Editing a nanobody against a DUF192 domain-containing protein

The target was a DUF192 domain-containing protein from Chloroflexota: MPEMVQVMVDQKVIANQVIYADTYQLRRQGVLGKEKLETNEGVLLVSSSSTGMSLFHSIHMFGVPFELAVAWLTRNRKIIHTKLAKPGRIYFPPGFFTDTAYILELHPEHYELLQGSTEISWEENGR

The starting nanobody, numbered sequentially rather than by an antibody scheme: EVQLVESGGGLVQPGGSLRLSCAASGFTISSYIMAWFRQAPGKEREGVSGIDIGAGTTYYADSVKGRFTISSDNAKNTVYLQMNSLRPEDTAVYYCARIRREWEGRIFSLKVDYWGKGTLVTVSS

Computed backbone of the complex, before any changes:
Amino acid sequence: MPEMVQVMVDQKVIANQVIYADTYQLRRQGVLGKEKLETNEGVLLVSSSSTGMSLFHSIHMFGVPFELAVAWLTRNRKIIHTKLAKPGRIYFPPGFFTDTAYILELHPEHYELLQGSTEISWEENGR
Amino acid sequence: EVQLVESGGGLVQPGGSLRLSCAASGFTISSYIMAWFRQAPGKEREGVSGIDIGAGTTYYADSVKGRFTISSDNAKNTVYLQMNSLRPEDTAVYYCARIRREWEGRIFSLKVDYWGKGTLVTVSS
């Protein structure tokens, strides 16, 4: 089973069934194959960089028939960009050298909250 | 074997200019994005400029726009960084980097897969 995390804003849990996607297979799968996302579900995409640096993380919504609330996060878990992502579209970070460590994908109900927030926290299971 | 060898660093006064070179071997630069990063003492490595040679597109960090110019000589398999109007805050070790494109399902990212050894640039009165 993949590691699950509880995602919080201002110390309040907003989603408690968020996949901590820190492997190639988990990032590749993401939300693909789902017909919908429940309000407590999501995916936290963790940047893969064994040699140091990974940049310009864009996402596409082909094969995803529902909207997502998306946030790009720094390694310090600060929100640097948010989008309400719609089926069949592509979304980019704000610049070429944007240092993104995480991309958080949640139910669209959380979009306004993410827009109004500066950082995200979560609790990781194990260790 | 992939190698990136930087040269052209040195000591220069504020307002001066330097030209950095990155000689690449073991691959053809026109098939990649090539970039310059820098690291000042006590700071994290940061992006400076990039060039997608195949697409003819260049990129610059806001702090260097208008002062630095990235270019390439494909026949020499070499990338250049022309640095004008240098400031003390430009003092750093400058690294050449090769960047490859990566797709993981719905995610497109750019990964640095090779770094050069670096060349020191010091801007000081």
């Amino acid at each position: 089973m993949p590691e699950m995390v509880q995602v919080m804003v201002d110390q309040k849990v907003i989603a408690n069934q968020v996949i901590y996607a820190d492997t190639y297979q988990l990032r590749r799968q993401g939300v693909l194959g789902k017909e919908k996302l429940e309000t407590n579900e999501g995916v936290l995409l963790v940047s893969s960089s064994s040699t140091g640096m990974s940049l310009f993380h864009s996402i596409h919504m082909f094969g995803v028939p529902f909207e997502l609330a998306v946030a790009w996060l720094t390694r310090n878990r600060k929100i640097i960009h948010t989008k309400l992502a719609k089926p069949g579209r592509i979304y980019f970070p704000p610049g070429f050298f944007t240092d993104t460590a995480y991309i958080l994908e949640l139910h669209p109900e959380h979009y306004e909250l993410l827009q109004g927030s500066t950082e995200i926290s979560w609790e990781e299971n194990g260790r | 074997e992939v190698q990136l060898v930087e040269s052209g660093g040195g000591l220069v006064q504020p307002g001066g200019s330097l030209r950095l070179s990155c000689a690449a071997s073991g691959f053809t630069i026109s098939s990649y994005i090539m970039a310059w990063f820098r690291q000042a003492p006590g700071k994290e490595r940061e992006g400076v400029s990039g060039i997608d040679i195949g697409a003819g597109t260049t990129y610059y960090a806001d702090s260097v726009k208008g002062r630095f110019t990235i270019s390439s000589d494909n026949a020499k398999n070499t990338v250049y960084l022309q640095m004008n109007s240098l400031r003390p805050e430009d003092t750093a070790v400058y690294y050449c980097a090769r960047i490859r494109r990566e797709w993981e399902g719905r995610i497109f990212s750019l990964k640095v897969d090779y770094w050069g050894k670096g060349t020191l640039v010091t801007v000081s009165s």

All structures and binding outcomes described here were computed, and none was measured.

The first variant carried I99L in CDR3, and predicted affinity rose. Ile99 had only grazed the target's Leu55, whereas Leu99 packed against the target's Phe96. Leucine branches farther from the backbone, which probably brought its bulk within reach of that ring. A salt bridge between framework Glu44 and the target's Arg75 was lost, but the variant became the parent.

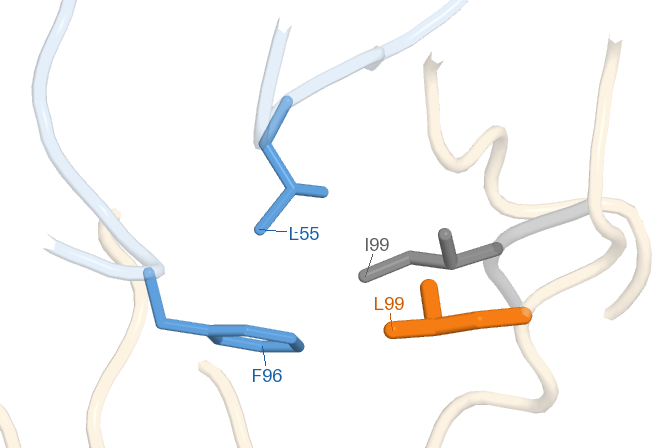
The I99L edit beside target Leu55 and Phe96, with the old side chain gray, the new one orange and target residues blue. Only one of the repeated predictions is pictured each time, with dashes for its possible hydrogen bonds; only those that persist from model to model count as bonds in the text.

R106K, also in CDR3, made the modelled interaction far weaker. Arg106 had lain against the target's Leu32, His60 and Val64, hydrogen bonded to the His60 backbone through both its main chain and its side chain, and formed a salt bridge with Glu105. With lysine, no reliable complex emerged. Positive charge alone seemed insufficient, perhaps because the site needed arginine's flat guanidinium group and its several hydrogen bond donors. Arg106 stayed.

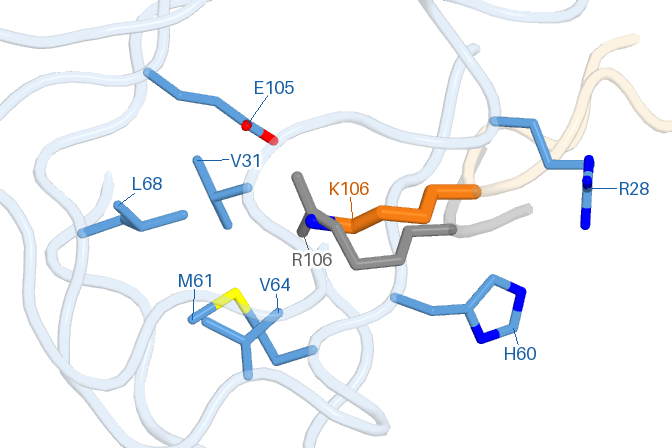
The R106K edit among target residues including His60, Val64 and Glu105.

Together, the CDR3 edits I107T and S109R were expected to help. Ile107 had packed against the target's Arg27 and Leu45, while the smaller threonine made only glancing contacts. Arg109 kept serine's contact with the target's His57, although it brought a like charge near Arg27. Elsewhere, the binder's Phe37 and Leu99 gained packing against target Phe97 and Leu55 respectively, while its Trp103 left His60 and its Val112 lost a backbone bond to Met53. These mixed changes did not clearly explain the gain. Both edits entered the parent.

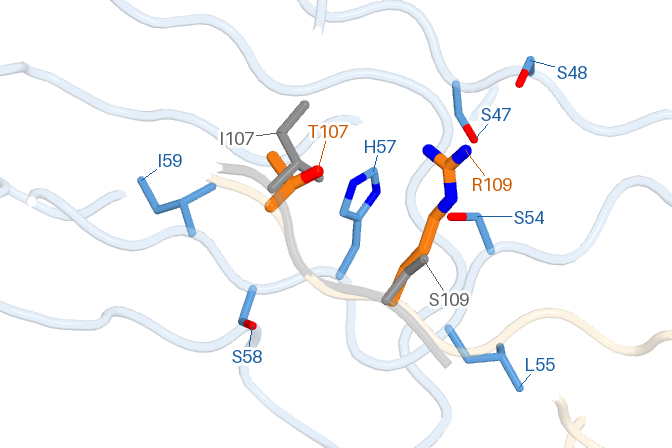
The I107T and S109R edits with target residues including Ser54, His57, Ser58 and Ile59.

With E104V in CDR3, predicted affinity fell sharply. Glu104 had rested against Tyr24 and Arg27 on a target helix and formed a salt bridge with Arg27. Valine touched both residues and Arg28 too, but could not pair with a charge, and the binder's Phe37 and Leu110 each lost some packing. In this background, the loss of a polar partner for Arg27 probably went uncompensated. The parent was unchanged.

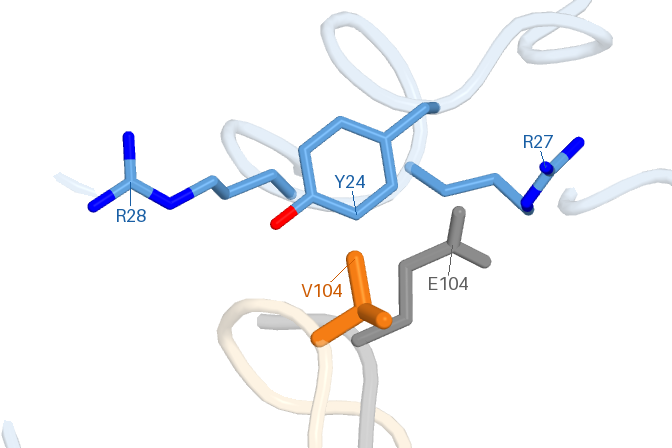
The E104V edit next to target Tyr24, Arg27 and Arg28.

Next came F108L in CDR3, which was expected to hurt badly. Phe108 had packed against the target's Phe56 and paired its backbone with Ser58. Leucine left Phe56, settled against Ser58 and added a backbone bond to His57. Other contacts shifted too, with the binder's Phe37 and Leu99 both losing target Leu55. That wider rearrangement may have mattered more than the local change, and the edit was dropped.

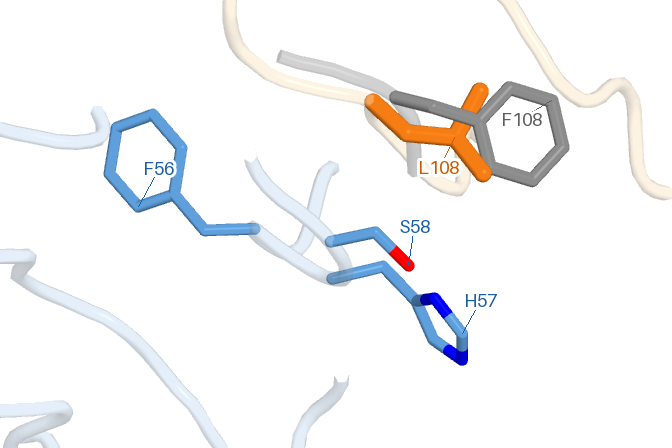
The F108L edit alongside target Phe56, His57 and Ser58.

Combining D52N in CDR2 with L110Y in CDR3 left predicted affinity about the same. Position 52 made no lasting contact with either side chain. Tyr110 kept leucine's backbone bond to the target's Leu55 and its packing against Phe56 and Phe96, but no longer packed against Leu55. The binder's Ile33 gained Phe96, while its Phe108 lost Phe56. The exchange looked roughly even, and the parent was retained.

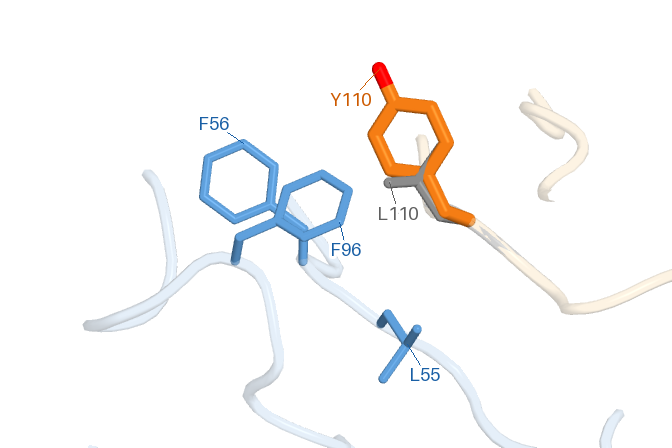
The L110Y edit with target Leu55, Phe56 and Phe96.

The modelled interaction hardly changed with F108H. Histidine preserved the backbone bond to the target's Ser58 and gave up the packing against Phe56, so that packing appeared dispensable. Since leucine had fared so poorly, a flat ring may have suited this position better than a branched side chain. The parent kept Phe108.

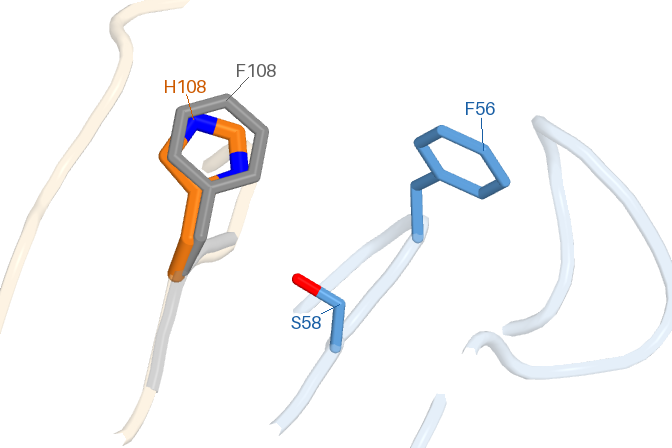
The F108H edit near target Phe56 and Ser58.

A variant with three CDR3 edits, E104V, T107Q and L110Y, strengthened the modelled interaction. Val104 again traded the salt bridge for packing along the target's Tyr24, Arg27 and Arg28, and Tyr110 again lay against Phe56 and Phe96. Where Thr107 had hardly reached the target, Gln107 packed against Leu45 and hydrogen bonded to His57 and the Arg27 backbone. Valine alone had been costly and the earlier tyrosine variant neutral, so glutamine plausibly supplied a replacement polar anchor, though no variant isolated it. All three edits were carried into the new parent.

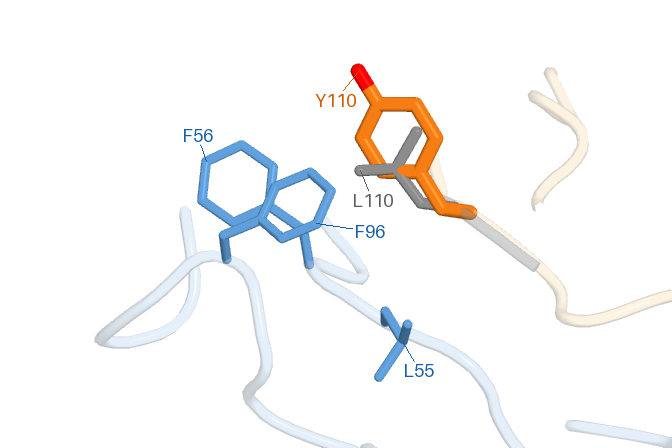
The L110Y edit of this variant, shown with target Leu55, Phe56 and Phe96.

G105Y and F108Y, both in CDR3, lowered predicted affinity. Gly105 had only brushed the target's Arg28 and His60, whereas Tyr105 packed against Arg28. Tyr108 kept the backbone bond to target Ser58 and added packing there. However, the binder's Val104 lost Arg27 and Arg28, and its Gln107 lost the bond to Arg27. A bulky ring in place of glycine may have pushed its neighbours off the helix, but the two edits were not separated. Neither was kept.

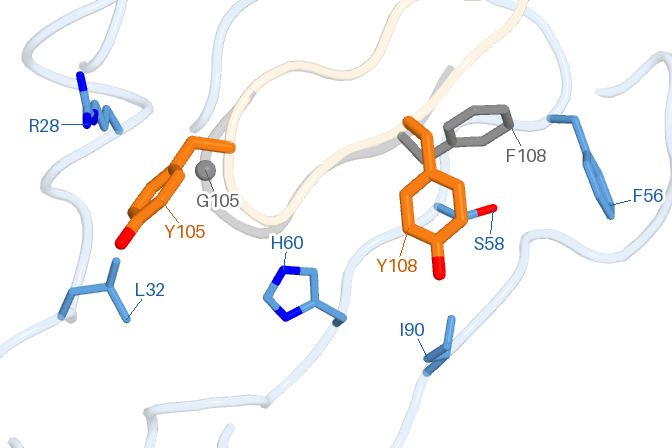
The G105Y and F108Y edits with target residues including Arg28, Phe56, Ser58 and His60.

Y110D sent predicted affinity down steeply. Aspartate maintained the backbone bond to the target's Leu55 but lost tyrosine's packing against Phe56 and Phe96, and the binder's Leu99 also came away from Leu55. A short, charged side chain was probably a poor match for a hydrophobic patch that had accepted both leucine and tyrosine. Tyr110 remained.

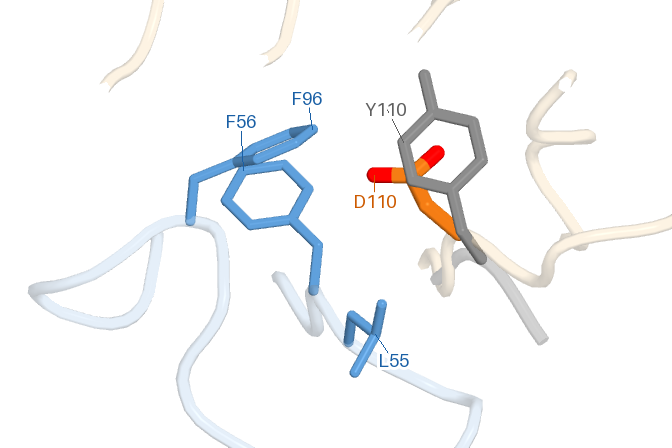
The Y110D edit beside target Leu55, Phe56 and Phe96.

R106F was expected to hurt severely, and the nanobody could no longer be placed on the target with confidence. Phenylalanine offered a flat, hydrophobic surface, but could reproduce neither arginine's salt bridge to target Glu105 nor its side-chain bond to the His60 backbone. Taken with the lysine result, this suggested that the site needed shape, charge and hydrogen bonding together. The edit was discarded.

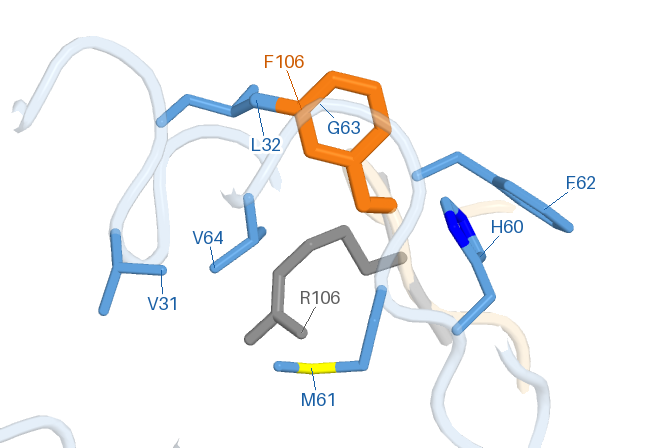
The R106F edit among target residues including Leu32, His60 and Val64.

At the end of CDR3, V112I with D113R made little difference to predicted affinity. Ile112 kept valine's packing against the target's Met53 and also reached Leu55, while position 113 had no stable contact before or after. The extra hydrophobic contact and the charge reversal brought no net benefit, so the parent stood.

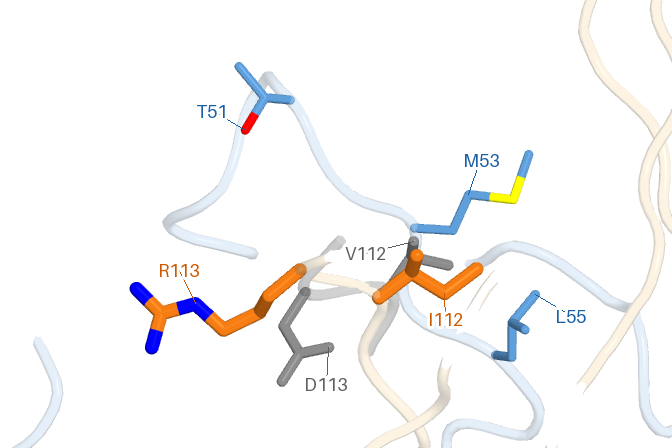
The V112I and D113R edits near target Thr51, Met53 and Leu55.

When G50N and Y59H in CDR2 were combined with V112L in CDR3, the modelled interaction became much weaker. In the parent, Gly50 had sat just within reach of target Phe97, Tyr59 had packed against Phe96, and Val112 against Met53. The variant gave no trustworthy binding geometry. More polar side chains beside the two phenylalanines were one possible cause, but no single edit could be blamed, and none was kept.

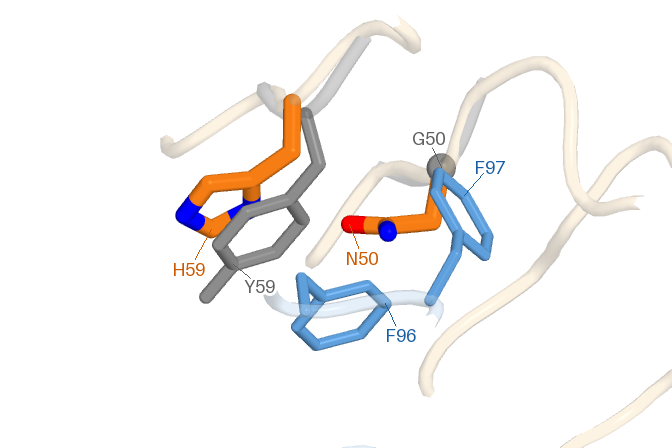
The G50N and Y59H edits with target Phe96 and Phe97, the variant overlaid on the parent's pose.

The CDR3 pair K111P and D113Q caused a large fall in predicted affinity. Lys111 had only skimmed the target's Met53, and neither new residue made a steady contact. The losses lay elsewhere: the binder's Arg109 lost a hydrogen bond to target Ser54, its Leu99 left Leu55, and its Phe37 left Phe97. Proline restricts the backbone and lacks an amide hydrogen, so it may have distorted the loop, although it was not tried alone. Both edits were dropped.

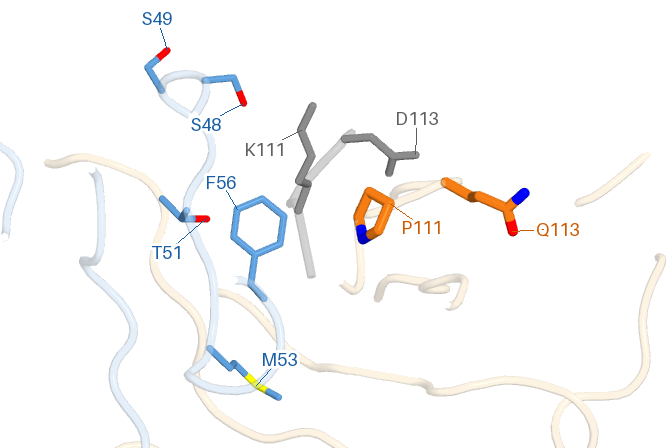
The K111P and D113Q edits with target residues including Ser48, Thr51 and Met53.

Q107Y together with Y110L weakened the modelled interaction. Tyr107 packed against the target's Arg27, Ser47, His57 and Ile103 and still bonded to His57, but lacked glutamine's Leu45 contact and its bond to the Arg27 backbone. Leu110 regained packing against target Leu55, while the binder's Ile33 lost Phe96. Leucine and tyrosine had seemed comparable at 110, which pointed tentatively to the loss of glutamine. The parent stayed as it was.

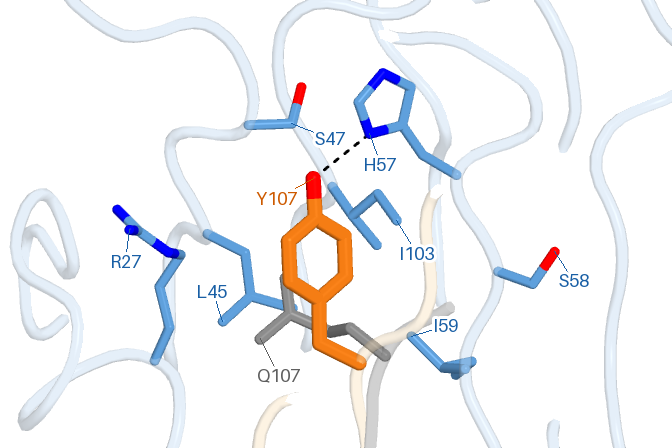
The Q107Y edit among target residues including Arg27, Leu45, Ser47, His57 and Ile103.

With K111Q, predicted affinity held roughly steady. Lysine had made only light contact with the target's Met53, and glutamine made similarly light contact with Ser49 and Met53. The positive charge thus seemed unnecessary, consistent with a backbone effect in the earlier proline variant. The edit was not adopted.

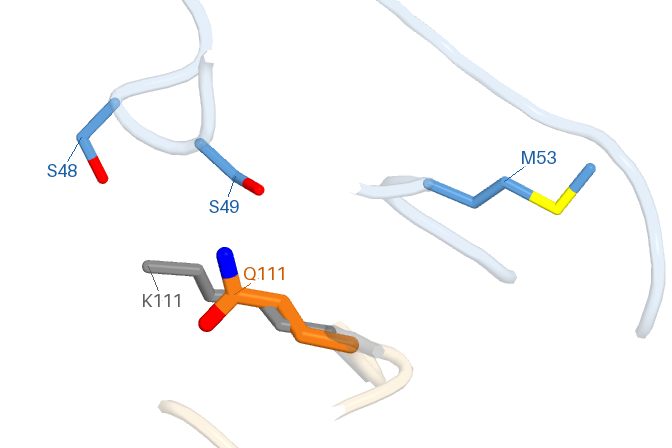
The K111Q edit next to target Ser48, Ser49 and Met53.

The best design overall was the eighth variant, which differed from the start by I99L, E104V, I107Q, S109R and L110Y. Its predicted affinity was far higher than that of the starting nanobody, and its interface was modelled with confidence.

Its sequence: EVQLVESGGGLVQPGGSLRLSCAASGFTISSYIMAWFRQAPGKEREGVSGIDIGAGTTYYADSVKGRFTISSDNAKNTVYLQMNSLRPEDTAVYYCARLRREWVGRQFRYKVDYWGKGTLVTVSS

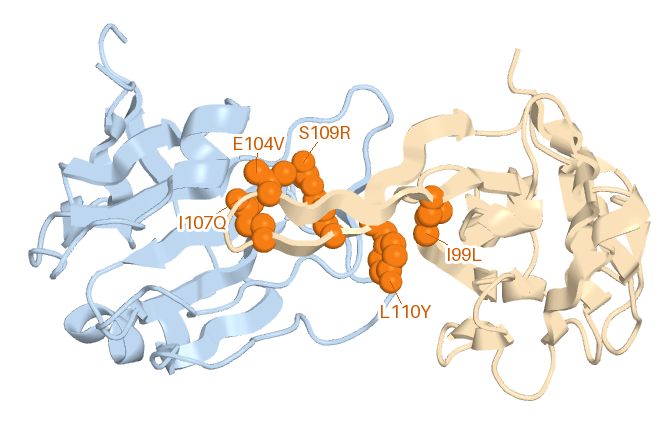
The whole final complex, with the target pale blue, the binder pale orange and the side chains that differ from the start as orange spheres.

For this target, the predictions favored a CDR3 whose backbone paired with the target's His60, Ser58 and Leu55 through binder positions 106, 108 and 110. Arginine at 106, reaching target Glu105, looked the hardest side chain to replace. Position 108 accepted phenylalanine or histidine, and 110 suited a large hydrophobic or aromatic residue against target Phe56 and Phe96. Near the target's Arg27, the predictions seemed to favor a polar anchor, either Glu104 or Gln107 accompanying Val104. Around this core, the binder's Ile33, Phe37, Tyr59, Leu99, Val112 and Trp115 covered the target's hydrophobic Met53, Leu55, Phe96 and Phe97.

The predictions argued against lysine or phenylalanine at 106, leucine at 108, aspartate at 110, and valine at 104 as a lone edit. Less certainly, because they came in combinations, they also disfavored tyrosine at 105 or 107, proline at 111, and more polar CDR2 residues beside the target's Phe96 and Phe97.